# Tuning a minibinder against ribonuclease VapC

This site on the bacterial ribonuclease VapC poses a mixed chemical problem. Aromatic side chains and prolines lie beside acidic and basic residues and exposed backbone groups, so a binder has to cover greasy surface without leaving polar groups stranded.

Target sequence: MSAPAGPLDALGRVVVDASVAIKWFVPEIHAAAARRLLREGLTLLAPDLIWAEVANALWRKWREQELPAEAVEGILDDFRRYPLHITSGESLYDVAWPVAQGSGRTFYDSLYLALAMSNGCPMVTADLRFYNAIKDTPWGRYCLWVEDVP

Starting minibinder, 79 residues: MTIELKSGNRLIVAIRGDRVLLYIKANSREQLQRNQQEGRQARWYSAEELAEYRRNGPDPELTDDVFAIAERELRRARR

Predicted starting complex, target first:
């Protein structure tokens, strides 16, 4: 599958963010769509920031009494073993900085786009606010809404 | 509490009020990938929801004796 013939690149690489990854473990809207990314032939990429973001999302769910501590601990233990291809955020700074400047997204959000751009593949997000902010900009070609994953 | 399943996976069981949370935690990377592909999430159940789940083709990891333990823990918590 080559661009622009389909939404995923020909090498089957896709960047995922924390909004997608958490849905693999916790029932939320769009979880079935997020699960489609866990198929054979896809290589899942992420900046190393994803570890902290998933941990913080789970911490919030614990604090808000959506998950007990035992479940958070079990999920974190599972997630850290999932075979994501992790890129150091510092190796992405030269791409991420202009993205943050031009898009108005935080530097943290811009690291995901930077990784996608650096690899020539899309990122997938389930964060509607982020997606809406990006979709009609030059960076939108690198951002796929989770429900639009084939 | 944690229950060892026949596959070697572990079931995390937590009680809050009148509900139970079930999460099948993987024992290996191979099981983790399968668990996630099968949509094995951390889910809360009321007693009624748990009984309905048991009837309607539950996850094959969750045998009748595992459901009996979870249902007993829910009954204990109500007292």

Every structure and effect described here is computed, not measured. Each design is built on, and compared with, the best one so far, which I call the baseline. Replacements are always in the binder.

## 1. Q37→R/E38→Q

After Q37→R/E38→Q, the binder is predicted to bind tighter. Both positions are in its first helix. R37 keeps the glutamine's packing and backbone hydrogen bond with target L38, and adds a salt bridge to target E40. Position 38 only grazes target R35 either way. The new charge pair is a plausible cause, though neither replacement is tested alone. Both enter the baseline.

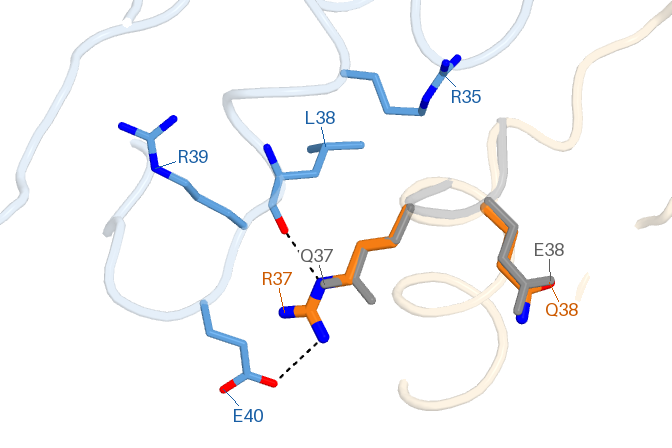
Q37→R/E38→Q near target R35, L38, R39 and E40, with old side chains in gray, new ones in orange and target residues in blue. In every panel, a dashed line is a polar contact in that particular model; the discussion ignores those that don't recur across predictions.

## 2. Q33→M

Introduced into this binder, Q33→M is a predicted improvement. This first-helix position rests against target Y82 and P83 before and after, and methionine probably suits those two rings better than a polar amide does. Its neighbors gain too: binder R29 now touches target P83, while binder Q36 reaches target W24 and hydrogen-bonds to target Y82. M33 is carried forward.

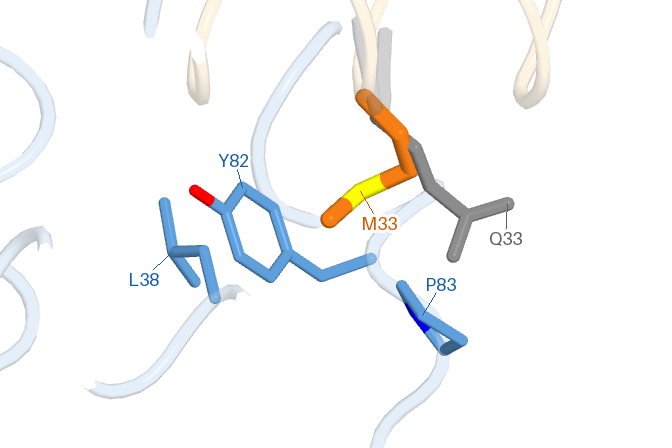
Q33→M beside target L38, Y82 and P83.

## 3. K25→R/A26→G

The K25→R/A26→G change seems to do little to predicted binding. On the third strand, R25 keeps the lysine's salt bridges to target D77 and D78 and adds a backbone hydrogen bond to target G74, but still sits near the like charge of target R81. In the following loop, G26 bonds through its backbone to that arginine, where A26 bonds to target D78. Binder R37 loses its salt bridge. The gains and losses may simply cancel, and the baseline stays.

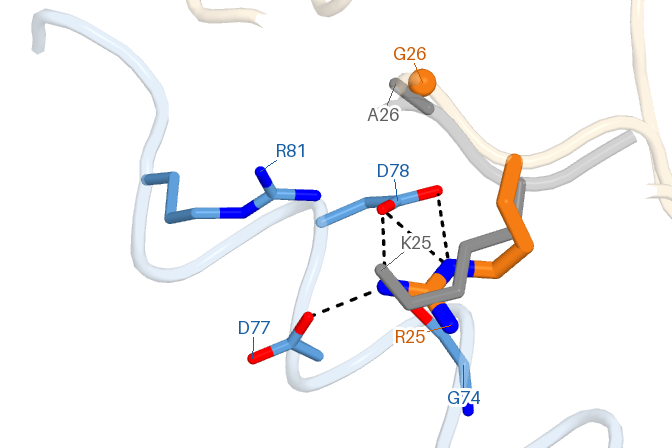
K25→R/A26→G with target G74, D77, D78 and R81.

## 4. Y53→L

On this prediction, Y53→L would leave binding about the same. Neither side chain at this second-helix position makes steady contact with the target. Binder K25 loses its bridge to target D78, apparently at little cost. The baseline keeps Y53.

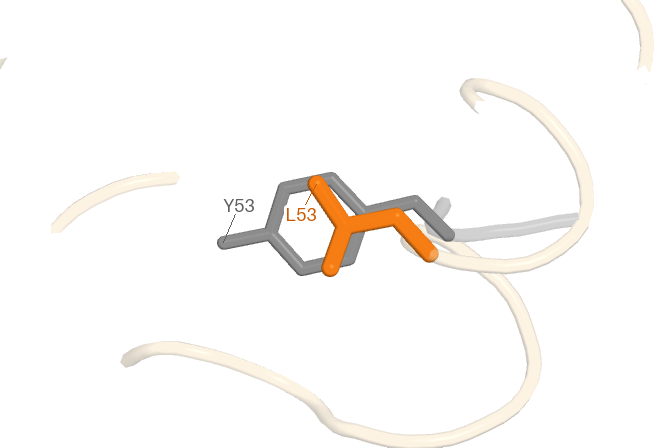
Y53→L, with no target residue close enough to draw.

## 5. I12→M/R37→A

With the I12→M/R37→A variant, the modelled binder holds the target far more loosely. On the second strand, M12 still lies against target E70 and also reaches target G74. A37, however, gives up the arginine's hydrogen bond and packing with target L38 and its bridge to target E40. That loss is the likelier cause, although the methionine could share the blame. Neither is kept.

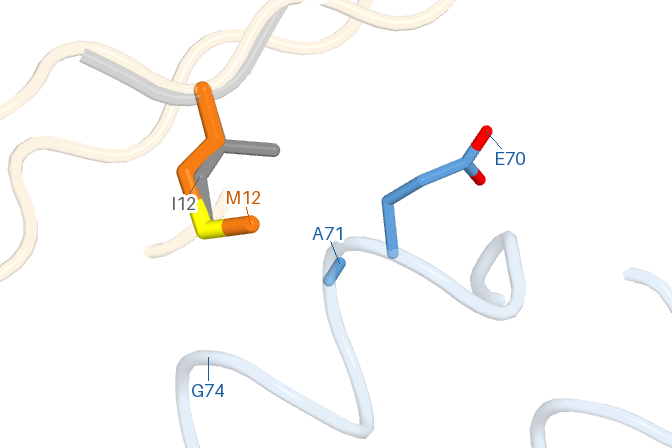
I12→M near target E70, A71 and G74.

## 6. Q41→D

Introducing Q41→D is expected to lower binding. In the loop after the first helix, Q41 hydrogen-bonds to the backbone of target K23 and V26. D41 still nestles against target F25, V26 and P27 but makes neither bond, probably because aspartate is shorter and has no donor to offer backbone carbonyls. Binder R37 also loses its salt bridge. Q41 stays.

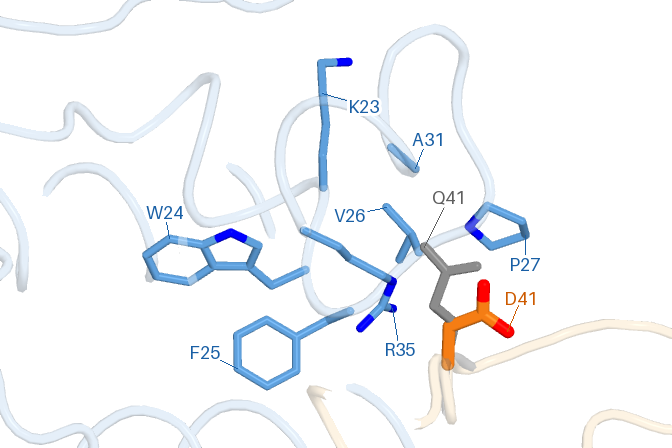
Q41→D beside target K23, F25, V26 and P27.

## 7. L32→R/Q36→F

After L32→R/Q36→F, predicted binding is much looser. In the first helix, L32 packs against target D78, R81 and Y82; R32 loses the tyrosine and brings a positive charge close to target R81. F36 still touches target F25 and Y82 but loses target W24 and the glutamine's hydrogen bond. Binder Y23 also loses packing with target F25 and D78. Repulsion, crowding or both could be responsible, and the baseline is unchanged.

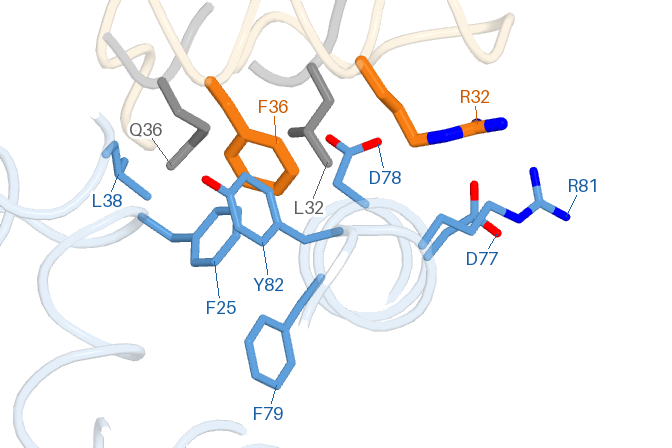
L32→R/Q36→F among target F25, D78, R81 and Y82.

## 8. R16→T/S28→Q

In this binder, R16→T/S28→Q is predicted to be roughly neutral. On the second strand, R16 lies against target Q65 and bonds to its backbone, whereas T16 merely brushes target P68. Loop position 28 goes from grazing target R81 to no steady contact. Binder R29 loses its hold on target R81 and P83 too, which suggests these contacts are fairly dispensable. Neither replacement is adopted.

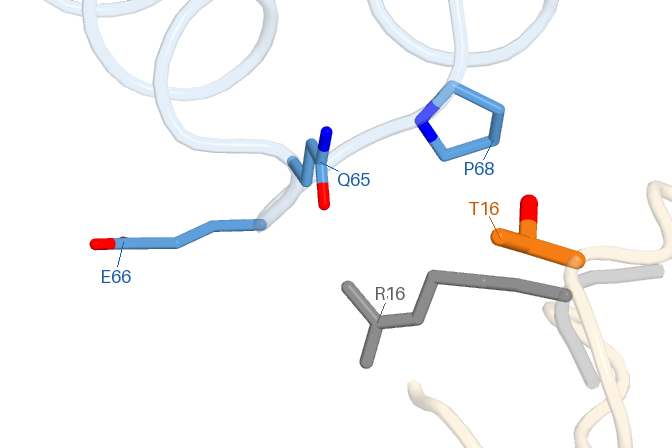
R16→T near target Q65, E66 and P68.

## 9. Q36→K/R37→N

The Q36→K/R37→N change seems to hurt binding in the prediction. Neither new side chain holds a steady contact, so the first helix loses position 36's grip on target W24, F25 and Y82 and position 37's on target L38 and E40. A charged lysine is probably a poor partner for the aromatic patch, and asparagine lacks arginine's reach and charge. Their shares cannot be separated, and both are dropped.

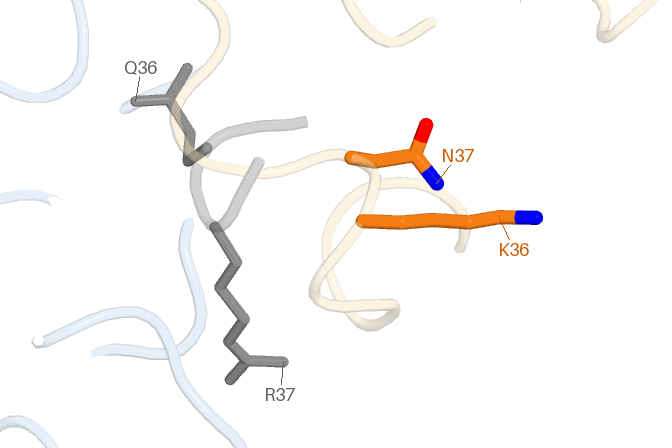
Q36→K/R37→N with the old binder laid onto the new pose and no target residue close enough to draw.

## 10. Y23→R/R29→M

By this prediction, Y23→R/R29→M would make binding far weaker. In the baseline, third-strand Y23 packs against target F25, I75 and D78 and hydrogen-bonds to that aspartate, while first-helix R29 contacts target R81 and P83. The variant cannot be placed reliably, so its contacts explain nothing. I suspect the tyrosine, since design 8 tolerates losing R29's contacts, but that is an inference. The baseline stands.

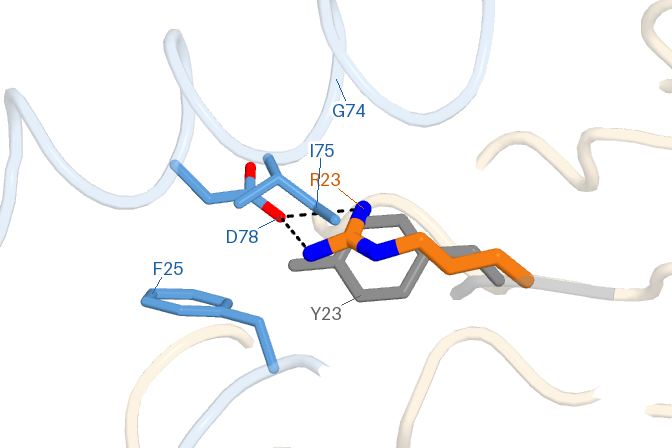
Y23→R with target F25, G74, I75 and D78.

## 11. A14→R/K25→N

With A14→R/K25→N in place, the binder is expected to hold the target more loosely. Second-strand R14 keeps the alanine's contact with target P68 and gains a salt bridge to target E70. N25 hydrogen-bonds to target D78 and the backbone of target G74, but forfeits both of the lysine's salt bridges. The gains may not repay the charge lost beside the two aspartates. Neither replacement is kept.

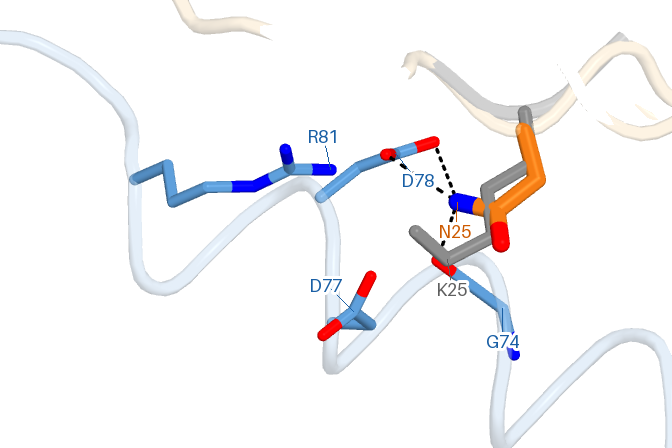
K25→N beside target G74, D77, D78 and R81.

## 12. K25→L

Introducing K25→L is predicted to lower binding sharply. Leucine touches only target G74 and offers nothing to target D77 or D78. Binder Y23 also loses target F25, and binder A26 its backbone bond to target D78. This single replacement isolates position 25, and the pattern suggests it needs positive charge: arginine is tolerated in its pair, while both uncharged residues appear in weaker designs. K25 stays.

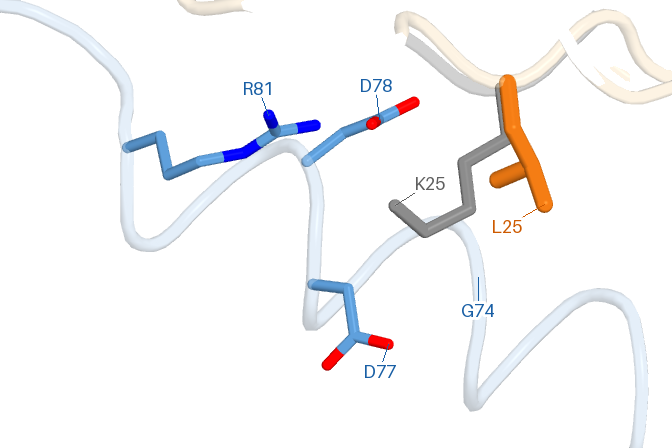
K25→L facing target G74, D77, D78 and R81.

## 13. R16→Y/Q41→W

After R16→Y/Q41→W, the binder likely binds much more loosely. Y16 preserves the interactions with target Q65 and adds packing against target E66 and P68. W41 abandons the glutamine's backbone bonds to target K23 and V26 and lies against target R35 and L38 instead. Binder M33 and Q36 lose aromatic contacts as well. Like aspartate, tryptophan seems unable to do the glutamine's job, though it is not tested alone. The baseline is retained.

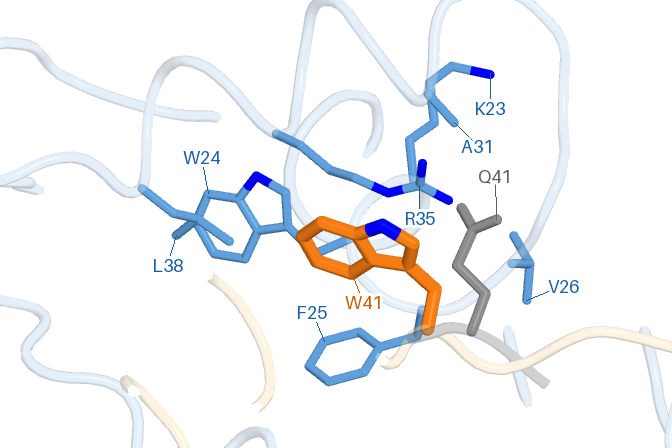
Q41→W among target K23, F25, V26, R35 and L38.

## 14. G39→A/R43→E

Introduced together, G39→A/R43→E is a large predicted setback. Loop residue A39 presses on target R35, which glycine only skims, and fourth-strand position 43 touches target P27 with either charge. Elsewhere, binder M33 loses target Y82, and binder R37 loses its hydrogen bond and salt bridge. The loop may need glycine's flexibility, or the charge reversal may matter; the contacts do not settle it. Both are dropped.

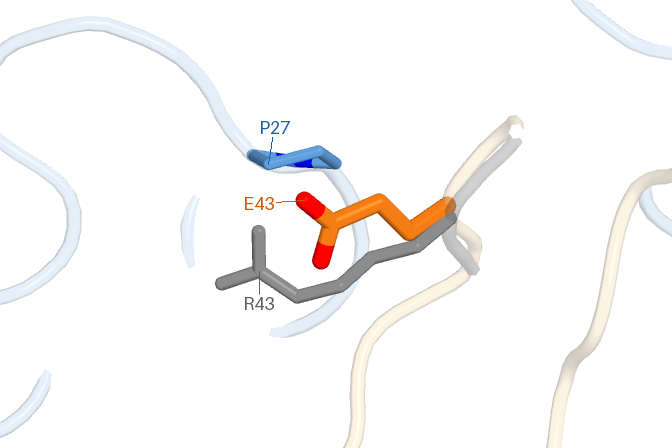
R43→E next to target P27.

## 15. Q36→L/A70→V

The Q36→L/A70→V change seems to help predicted binding. L36 packs against the same target W24, F25 and Y82 as the glutamine, without its hydrogen bond. A medium-sized nonpolar side chain may fit this patch better than charged lysine or bulky phenylalanine, although all three are tested only in pairs. Third-helix position 70 has no steady target contact either way, but valine could contribute through the fold. Both join the baseline.

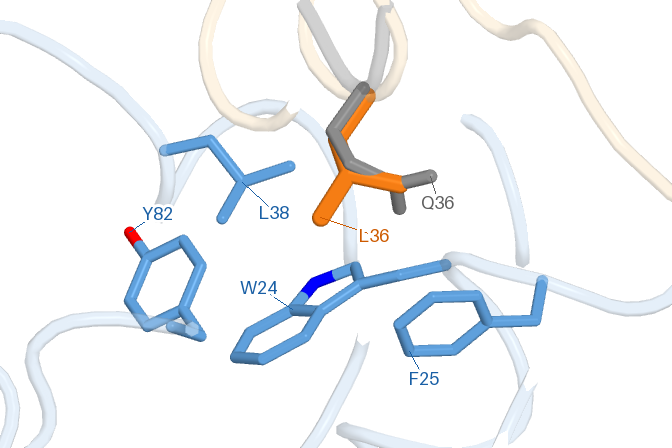
Q36→L against target W24, F25, L38 and Y82.

## 16. A14→E/S28→E

On this prediction, A14→E/S28→E would make little difference to binding. E14 keeps the contact with target P68 but sits near the like charge of target E70. E28, like the serine, only grazes target R81, and binder K25 loses its bridge to target D78. These shifts appear to be tolerated, and the baseline does not change.

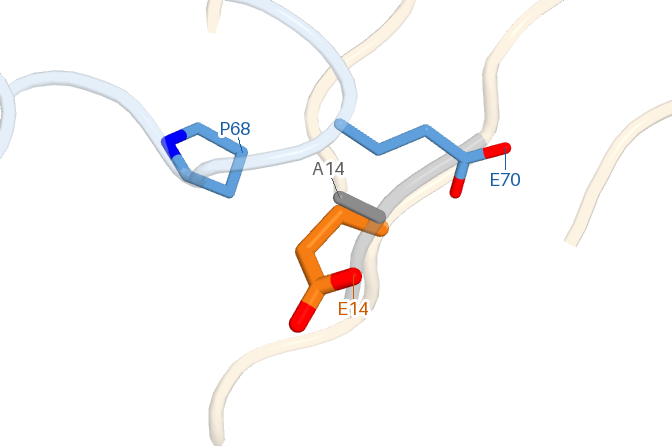
A14→E near target P68 and E70.

## What this target wants

The best design overall is design 15, carrying Q33→M/Q36→L/Q37→R/E38→Q/A70→V. It is predicted to bind far better than the starting sequence, with a confidently modelled interface.

Final sequence: MTIELKSGNRLIVAIRGDRVLLYIKANSREQLMRNLRQGRQARWYSAEELAEYRRNGPDPELTDDVFAIVERELRRARR

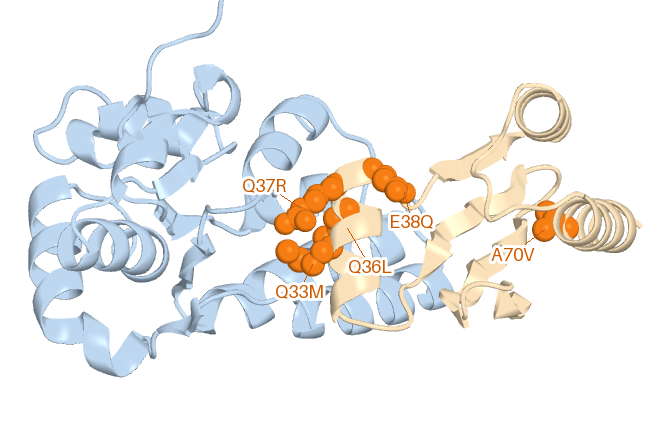
The final complex, with the target in pale blue, the binder in pale orange and side chains that differ from the start as orange spheres.

The predictions favor a nonpolar face on the binder's first helix, with L32, M33 and L36 covering the patch formed by target W24, F25, Y82 and P83, and binder Y23 packing alongside. Around it, they favor a positive residue at binder position 25 for target D77 and D78, a long arginine at 37 for target L38 and E40, and glutamine at 41 for the backbone of target K23 and V26. Binder positions 16, 28 and 53 look more forgiving.

They argue against removing the charge at binder position 25 or giving up the backbone bonds at 41. Paired replacements also caution against shortening 37, putting arginine at 23 or 32, using lysine or phenylalanine at 36, and altering G39 and R43 together.